Engineer: The target is an amidohydrolase from Desulfovibrionaceae: MRIIDTRFRPGTPDTFRGILSNPLYKSFSETTNFAARPTASLDEEVAMLRGLGVTRAVVTGRDIASTEDVMSTNPGMLESVARYPDFFIGLYGVDPHPLMKSLRALRAEIGNGVRGISVDPAMSRLSAGDPKYYPFYALCCEENLCAAITTGCSVGMPGVTLEQHAPWHIDRVAADFPDLKIIISHGGYPWITETMGVALRHANVYMDFSACLRLPQFMQYVEAANGALMNKILFASAHPFTHIRDTLKLYEEMPLSGEARERIMYANAARLFGVEEV

The starting binder is: MEKLKGLSPKAKKLIKELLKEAKKKAPDKKIKVELWDDRKKSYLFIIYPAKNDADPPIFLRFNKKTEDYKVYSN

The two are predicted to dock like this:
Amino acid sequence: MRIIDTRFRPGTPDTFRGILSNPLYKSFSETTNFAARPTASLDEEVAMLRGLGVTRAVVTGRDIASTEDVMSTNPGMLESVARYPDFFIGLYGVDPHPLMKSLRALRAEIGNGVRGISVDPAMSRLSAGDPKYYPFYALCCEENLCAAITTGCSVGMPGVTLEQHAPWHIDRVAADFPDLKIIISHGGYPWITETMGVALRHANVYMDFSACLRLPQFMQYVEAANGALMNKILFASAHPFTHIRDTLKLYEEMPLSGEARERIMYANAARLFGVEEV
Amino acid sequence: MEKLKGLSPKAKKLIKELLKEAKKKAPDKKIKVELWDDRKKSYLFIIYPAKNDADPPIFLRFNKKTEDYKVYSN
Repeated sequence: MRIIDTRFRPGTPDTFRGILSNPLYKSFSETTNFAARPTASLDEEVAMLRGLGVTRAVVTGRDIASTEDVMSTNPGMLESVARYPDFFIGLYGVDPHPLMKSLRALRAEIGNGVRGISVDPAMSRLSAGDPKYYPFYALCCEENLCAAITTGCSVGMPGVTLEQHAPWHIDRVAADFPDLKIIISHGGYPWITETMGVALRHANVYMDFSACLRLPQFMQYVEAANGALMNKILFASAHPFTHIRDTLKLYEEMPLSGEARERIMYANAARLFGVEEV
Repeated sequence: MEKLKGLSPKAKKLIKELLKEAKKKAPDKKIKVELWDDRKKSYLFIIYPAKNDADPPIFLRFNKKTEDYKVYSN
């Protein structure tokens, strides 16, 4: 089976240092013993992905420097795309608070394998609908870039609230920017039905349910994937937070139809990013 | 605020009118208009305060043929 992973970060030592140094991931890192997990080189990660049937992977940058005083992960994303341009697709991590400085930094990277942005509103102490994001969404419309918007329940993250992840913020963005391709990352958990409603009512909205696997009521996403959201759901591993092998095992166990599997694991993302292959 | 050389007369007129209206509404703020991209069929402008404050920049696309424009605002 062909696979496109739409939310990936190479499990390199640099990626691990970024996660371990981020205060918002302290609870995650301790609970999962993340520091003890093995790292790999970028070349080793690509070999692993290809061996699993992954034909393309979307590398998600993150920039929350204004709120957490941590370094941007964009350099690692850009290096990955530059080294493997026929395999990796880059999403530029946006810190919106510097406004024009951040816009100019994004502009400098458009056209070299960057096919979208990634925003982390809750980690930036904003909602997805905050006016500070609107110039970035506008630029994405003008440059035919997608926007991945991080949601989820943010377990153990100080100062982050569920309200910041609420799907009505994304509903407003989708309505204001009908030409913007939006990916709701992590399913809007716990607003399962509400987030699916946003994806259903907007032609330009996709979603994944990475990081929601095994959470209460997760099977509602699976039921929708077999039906109304079959063309909207994207496979996303959230590697290395969850190792892609573990994510793939969970997907094998899901009661997805053969049609839903093909669309979710490959075809939906291929259409979204314009990388269709036979 | 930047010099907009090479623009059509109607694009220059629009930019001057926008700056004039911005000055009336906020006479203590200095608003810049910058040509972000010069494309085959359009100009893309960005409008922003000269000082980095809480007012986010706004993109405006100007159609070179129809001379209509679209403002990206919330």

Analyst: Every structure and effect described here is a computed prediction, and none is measured.

Engineer: Does mutating the binder's Arg61 to Gln enhance predicted affinity?

Analyst: No, it is greatly diminished. Arg61, on the third strand, packs against the target's Glu142 and forms a salt bridge with it. Neutral Gln cannot supply that charge pairing, and the candidate has no reliable docked position.

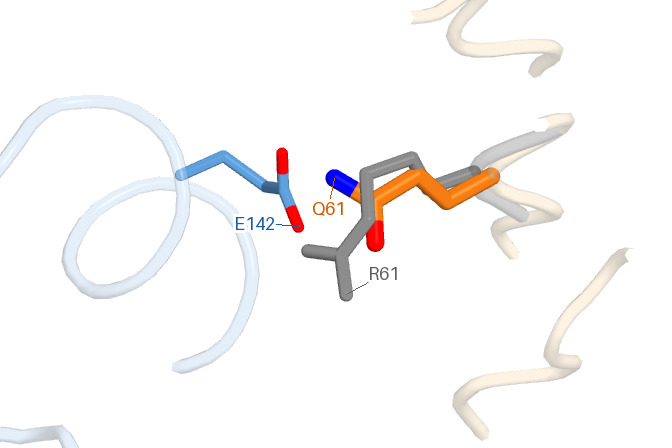
Arg61 to Gln, overlaid on the parent pose beside Glu142, with the old side chain gray, the new one orange and target residues blue. Only one of the repeated predictions is pictured each time, with dashes for its possible hydrogen bonds; the text counts only contacts that most of the models share.

Engineer: Would you keep or drop Glu34 to Asp, on the first strand?

Analyst: Drop it; predicted binding suffers. Glu34 forms a salt bridge with the target's Arg104, which Asp only grazes. The charge is unchanged, so the shorter reach is the likely problem.

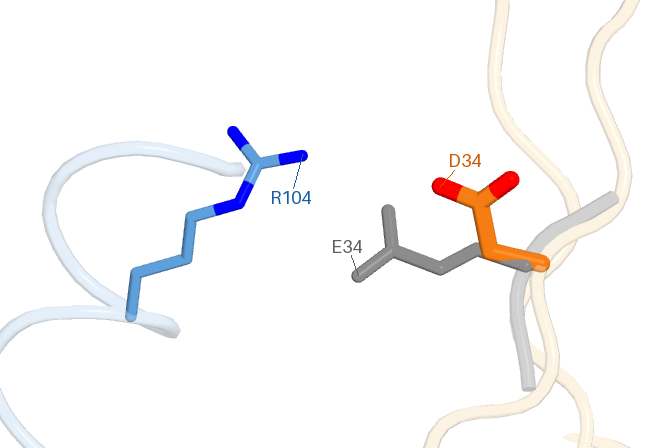
Glu34 to Asp, with the target's Arg104.

Engineer: Judge Pro56 to Ser with Phe59 to Leu: does predicted binding drop?

Analyst: Yes, it drops. In its loop, Pro56 rests on the target's Pro131, Lys132 and Pro135, whereas Ser hydrogen-bonds to the backbone of the first two. On the third strand, Leu59 keeps Phe's contact with the target's Ala138 but trades Pro135 and Leu139 for Glu142. Lost nonpolar packing at either position could be responsible.

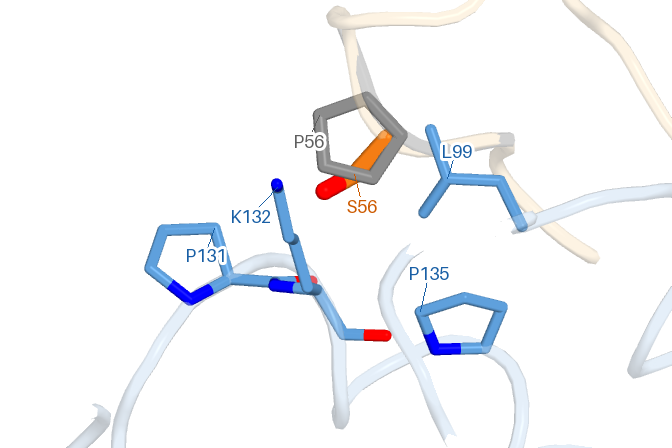
Pro56 to Ser, with the target's Leu99, Pro131, Lys132 and Pro135.

Engineer: Does Pro57 to Ile, on the third strand, enhance affinity?

Analyst: Yes, it is predicted to, and this becomes the parent sequence. Both side chains touch the target's Leu99, Met100, Leu103 and Pro135, so local contacts don't explain the gain. Ile may suit a strand better. Elsewhere, the binder's Asn52 gains a backbone hydrogen bond with Met100 and its Asn74 reaches Pro131 and Pro135, while its Pro56 loses its packing.

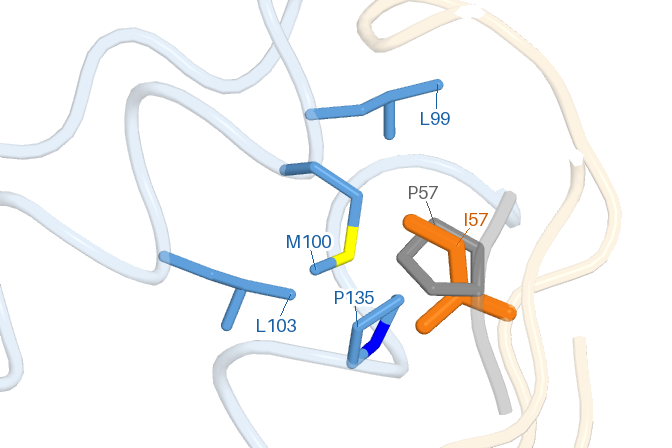
Pro57 to Ile, with the target's Leu99, Met100, Leu103 and Pro135.

Engineer: Would you keep Arg39 to Val together with Phe59 to Val?

Analyst: Keep them; predicted binding improves, and both join Ile57 in the parent sequence. Loop residue 39 gives up salt bridges with the target's Glu142 and Glu143 and packs against them instead. Val59 sits on the target's Tyr134 and Pro135, leaving Ala138 and Leu139. The binder shifts, and its Asp38 gains a salt bridge with the target's Arg107. Smaller side chains may allow a better fit, but neither mutation can be credited alone.

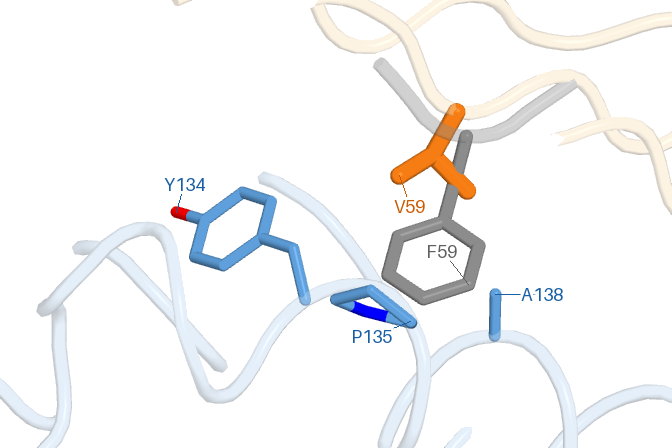
Phe59 to Val, with the old binder overlaid on the new pose beside the target's Tyr134, Pro135 and Ala138.

Engineer: Does binding drop with Arg61 to Leu?

Analyst: Yes, in the prediction it does. Arg61 now forms salt bridges with both Glu142 and Asp179 of the target and packs against Ala138, Cys141 and Glu142. Leu retains only packing on Ala138 and Glu142. As with Gln, the missing positive charge probably matters.

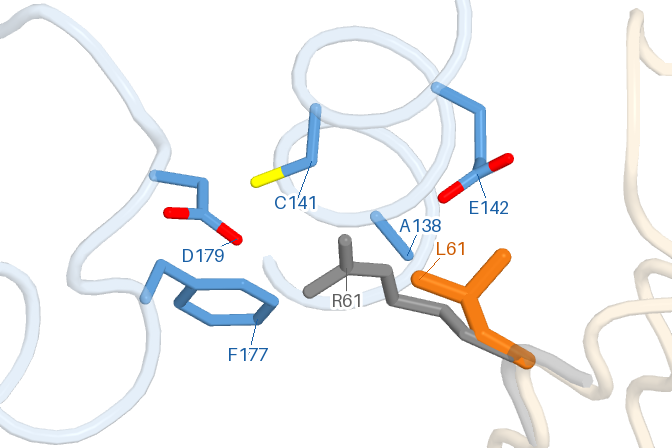
Arg61 to Leu, with the target's Ala138, Cys141, Glu142, Phe177 and Asp179.

Engineer: Does Pro56 to Leu enhance predicted affinity?

Analyst: No, it is diminished. In the current parent, Pro56 lies against the target's Leu99, Pro131 and Pro135. Leu makes no lasting contact, although the binder's Ile57 picks up Leu99 and Pro131. Proline's ring may hold the loop in shape, which hydrophobicity alone cannot do.

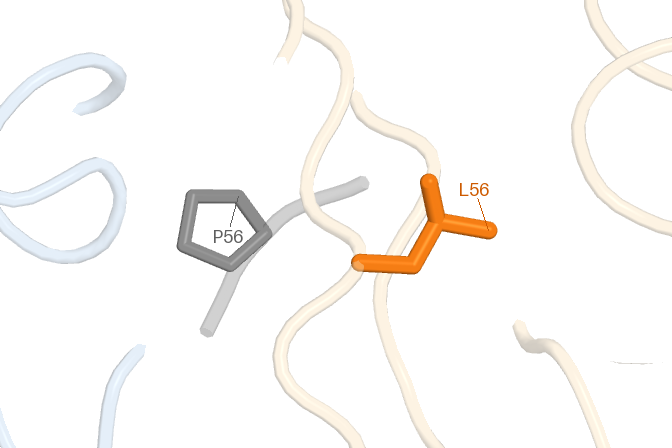
Pro56 to Leu, with the old binder overlaid on the new pose and no target residue near enough to draw.

Engineer: Keep or drop Leu44 to Lys, on the second strand?

Analyst: Drop it; predicted binding suffers badly. Leu44 packs against the target's Leu139, and with Lys no convincing complex emerges. Burying a charge against that nonpolar side chain is probably costly.

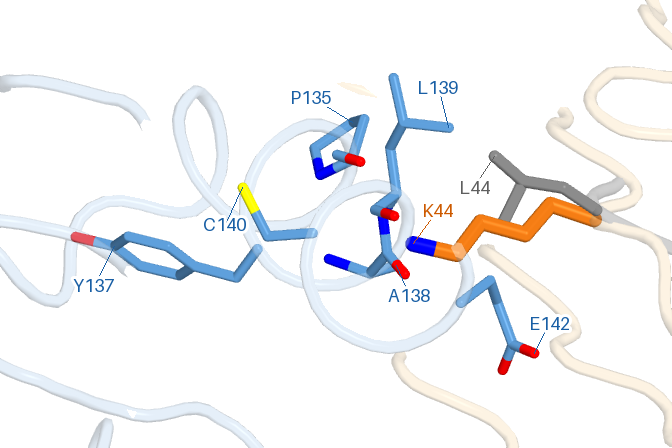
Leu44 to Lys, overlaid on the parent pose near the target's Pro135, Ala138, Leu139 and Glu142.

Engineer: Judge Pro56 to Trp with Val59 to Tyr: does predicted binding drop?

Analyst: Yes, steeply. Trp holds none of proline's target contacts. Tyr59 stays on the target's Pro135 but exchanges Tyr134 for Ala138, and the binder's Asp53 loses the target's His97. The bulky rings may disturb the fit, though their effects cannot be separated.

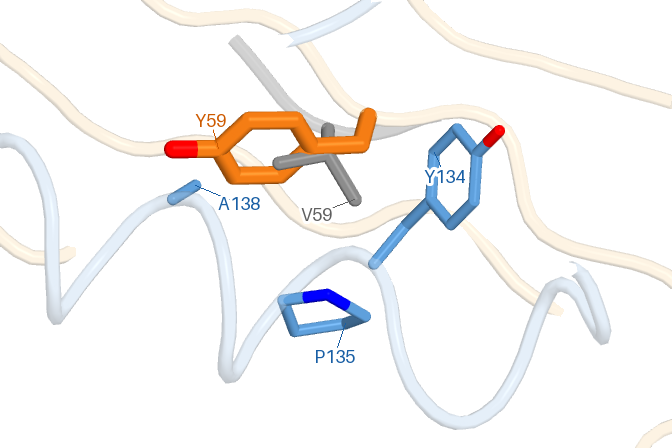
Val59 to Tyr, with the target's Tyr134, Pro135 and Ala138.

Engineer: Does Ile46 to Asp with Arg61 to Gln enhance affinity?

Analyst: No, predicted affinity is far lower, and the binder's placement is uncertain. Ile46, on the second strand, covers the target's Met100 and Pro135, an unwelcoming surface for a carboxylate. But Gln61 removes Arg's salt bridges and was very damaging alone earlier, so Asp46's share is unknown.

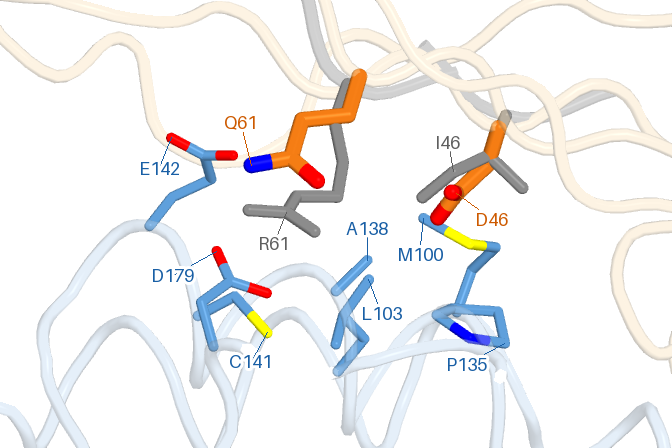
Ile46 to Asp and Arg61 to Gln, overlaid on the parent pose near the target's Met100, Pro135, Glu142 and Asp179.

Engineer: Would you keep Asp53 to Lys?

Analyst: Drop it; modelled binding weakens. This loop Asp hydrogen-bonds to the target's His97 and holds its Lys132 through a salt bridge and a backbone hydrogen bond. Lys merely packs on His97, and its positive charge is likely a poor match for Lys132.

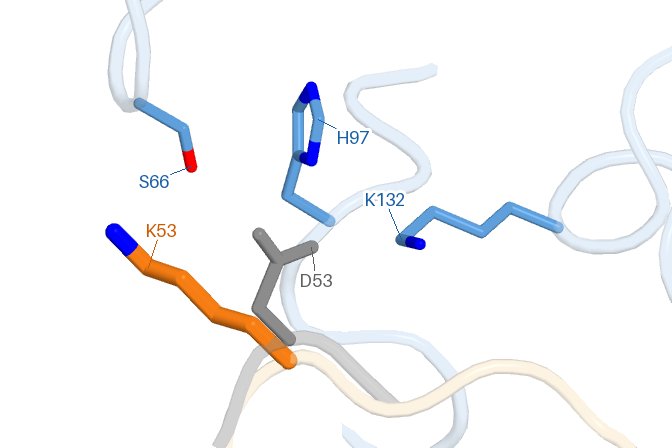
Asp53 to Lys, with the target's Ser66, His97 and Lys132.

Engineer: Does predicted binding drop with Ser42 to Asn, on the second strand?

Analyst: Yes, it drops. Both residues touch and hydrogen-bond to the target's Glu142, so that contact offers no explanation. The binder's Val39 and Lys40 lose the target's Glu143, hinting that the larger Asn nudges their loop away.

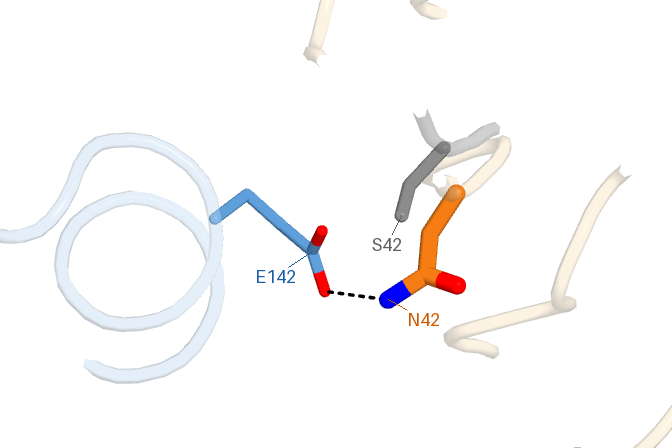
Ser42 to Asn, with the target's Glu142.

Engineer: Does Asp38 to Glu with Lys40 to Ala enhance predicted affinity?

Analyst: No, it is diminished. Glu38 preserves the salt bridge with the target's Arg107. In the same loop, Lys40 lies against the target's Glu143, whereas Ala only brushes Glu142. That loss is a plausible cause, but Glu38 may contribute.

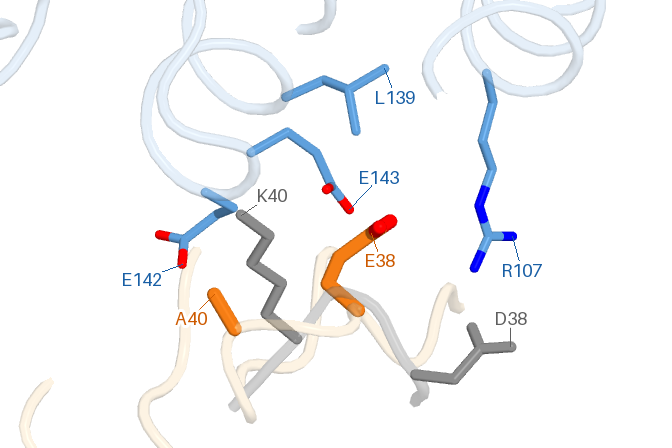
Asp38 to Glu and Lys40 to Ala, with the target's Arg107, Leu139, Glu142 and Glu143.

Engineer: Keep or drop Asp38 to Glu with Val59 to Leu?

Analyst: Drop them; predicted binding suffers. Glu38 again pairs with the target's Arg107, but here comes close to the like-charged Glu143. Leu59 adds the target's Ala138 to Val's contacts, while the binder's Ile46 loses Pro135 and its Lys40 loses Glu143. Either longer side chain might unsettle its neighbours.

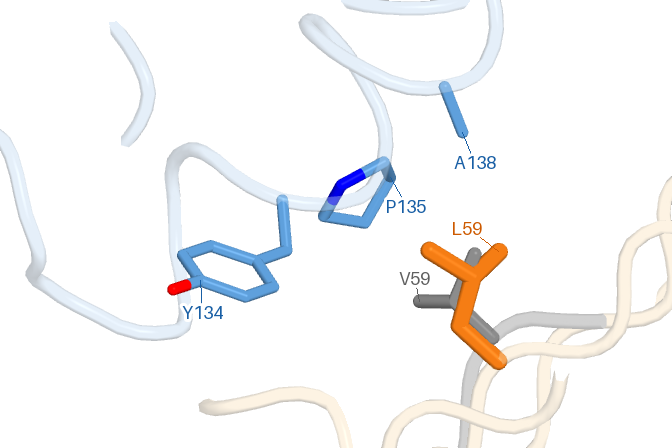
Val59 to Leu, with the target's Tyr134, Pro135 and Ala138.

Engineer: Judge Glu34 to Gly with Asp55 to Glu: does binding drop?

Analyst: Yes, it is expected to. Gly gives up the salt bridge with the target's Arg104 and most of the contact with Met100. In the loop, Glu55 packs on the target's Pro131 and Lys132 but loses Asp's salt bridge to Lys132, while staying near the like-charged Asp130. Either lost charge pair could matter.

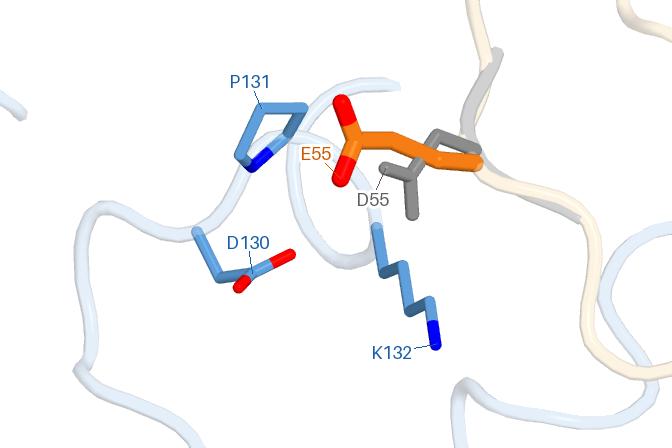
Asp55 to Glu, with the target's Asp130, Pro131 and Lys132.

Engineer: Does Lys40 to Glu with Arg61 to Ala enhance predicted affinity?

Analyst: No, it is greatly diminished. Glu40 gains a backbone hydrogen bond with the target's Glu143 but brings two negative charges together. Ala61 loses both salt bridges and touches only the target's Glu142. The binder shifts, and its Leu44 leaves the target's Leu139. Both mutations remove positive charge from an acidic region, so both may hurt.

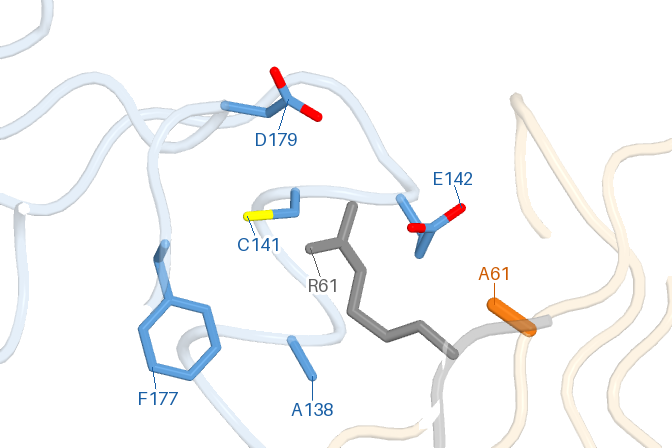
Arg61 to Ala, with the target's Ala138, Cys141, Glu142, Phe177 and Asp179.

Engineer: Which design is best overall?

Analyst: The one carrying Arg39 to Val, Pro57 to Ile and Phe59 to Val, which has a confidently modelled interface and is predicted to bind far better than the start: MEKLKGLSPKAKKLIKELLKEAKKKAPDKKIKVELWDDVKKSYLFIIYPAKNDADPIIVLRFNKKTEDYKVYSN

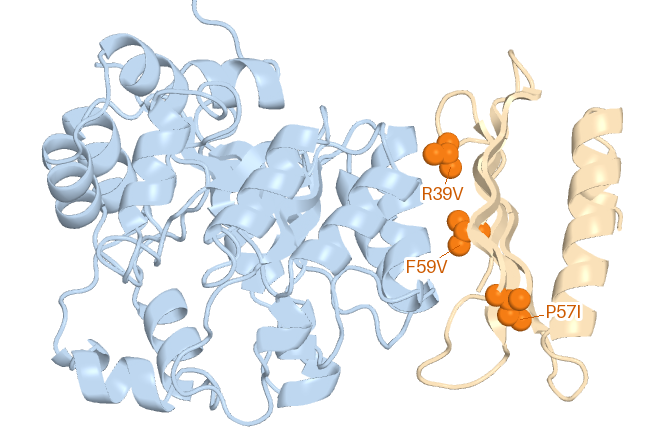
The final complex, with the target pale blue, the binder pale orange and the mutated side chains as orange spheres.

Engineer: What does this target want from a binder?

Analyst: The predictions favor nonpolar packing on the target's helices, from the binder's Leu44 on Leu139, Ile46 on Met100 and Pro135, and Pro56 on Leu99, Pro131 and Pro135. The binder's Trp36, Tyr48 and Tyr72 also pack there, but are never varied. Ile is favored over Pro at 57, though it has no steady target contact in the final pose, and the valines at 39 and 59 are supported only as a pair.

Around that surface, the predictions favor matched charges with the right reach: the binder's Arg61 for Glu142 and Asp179, its Glu34 for Arg104, and its Asp53 for Lys132. Small Ser suits position 42. The binder's Asp38, Lys40 and Asp55 look worth retaining, though they are only changed in pairs.

The predictions argue most strongly against removing Arg61 or putting Lys at 44, and also against replacing Pro56, shortening Glu34 or reversing the charge at 53.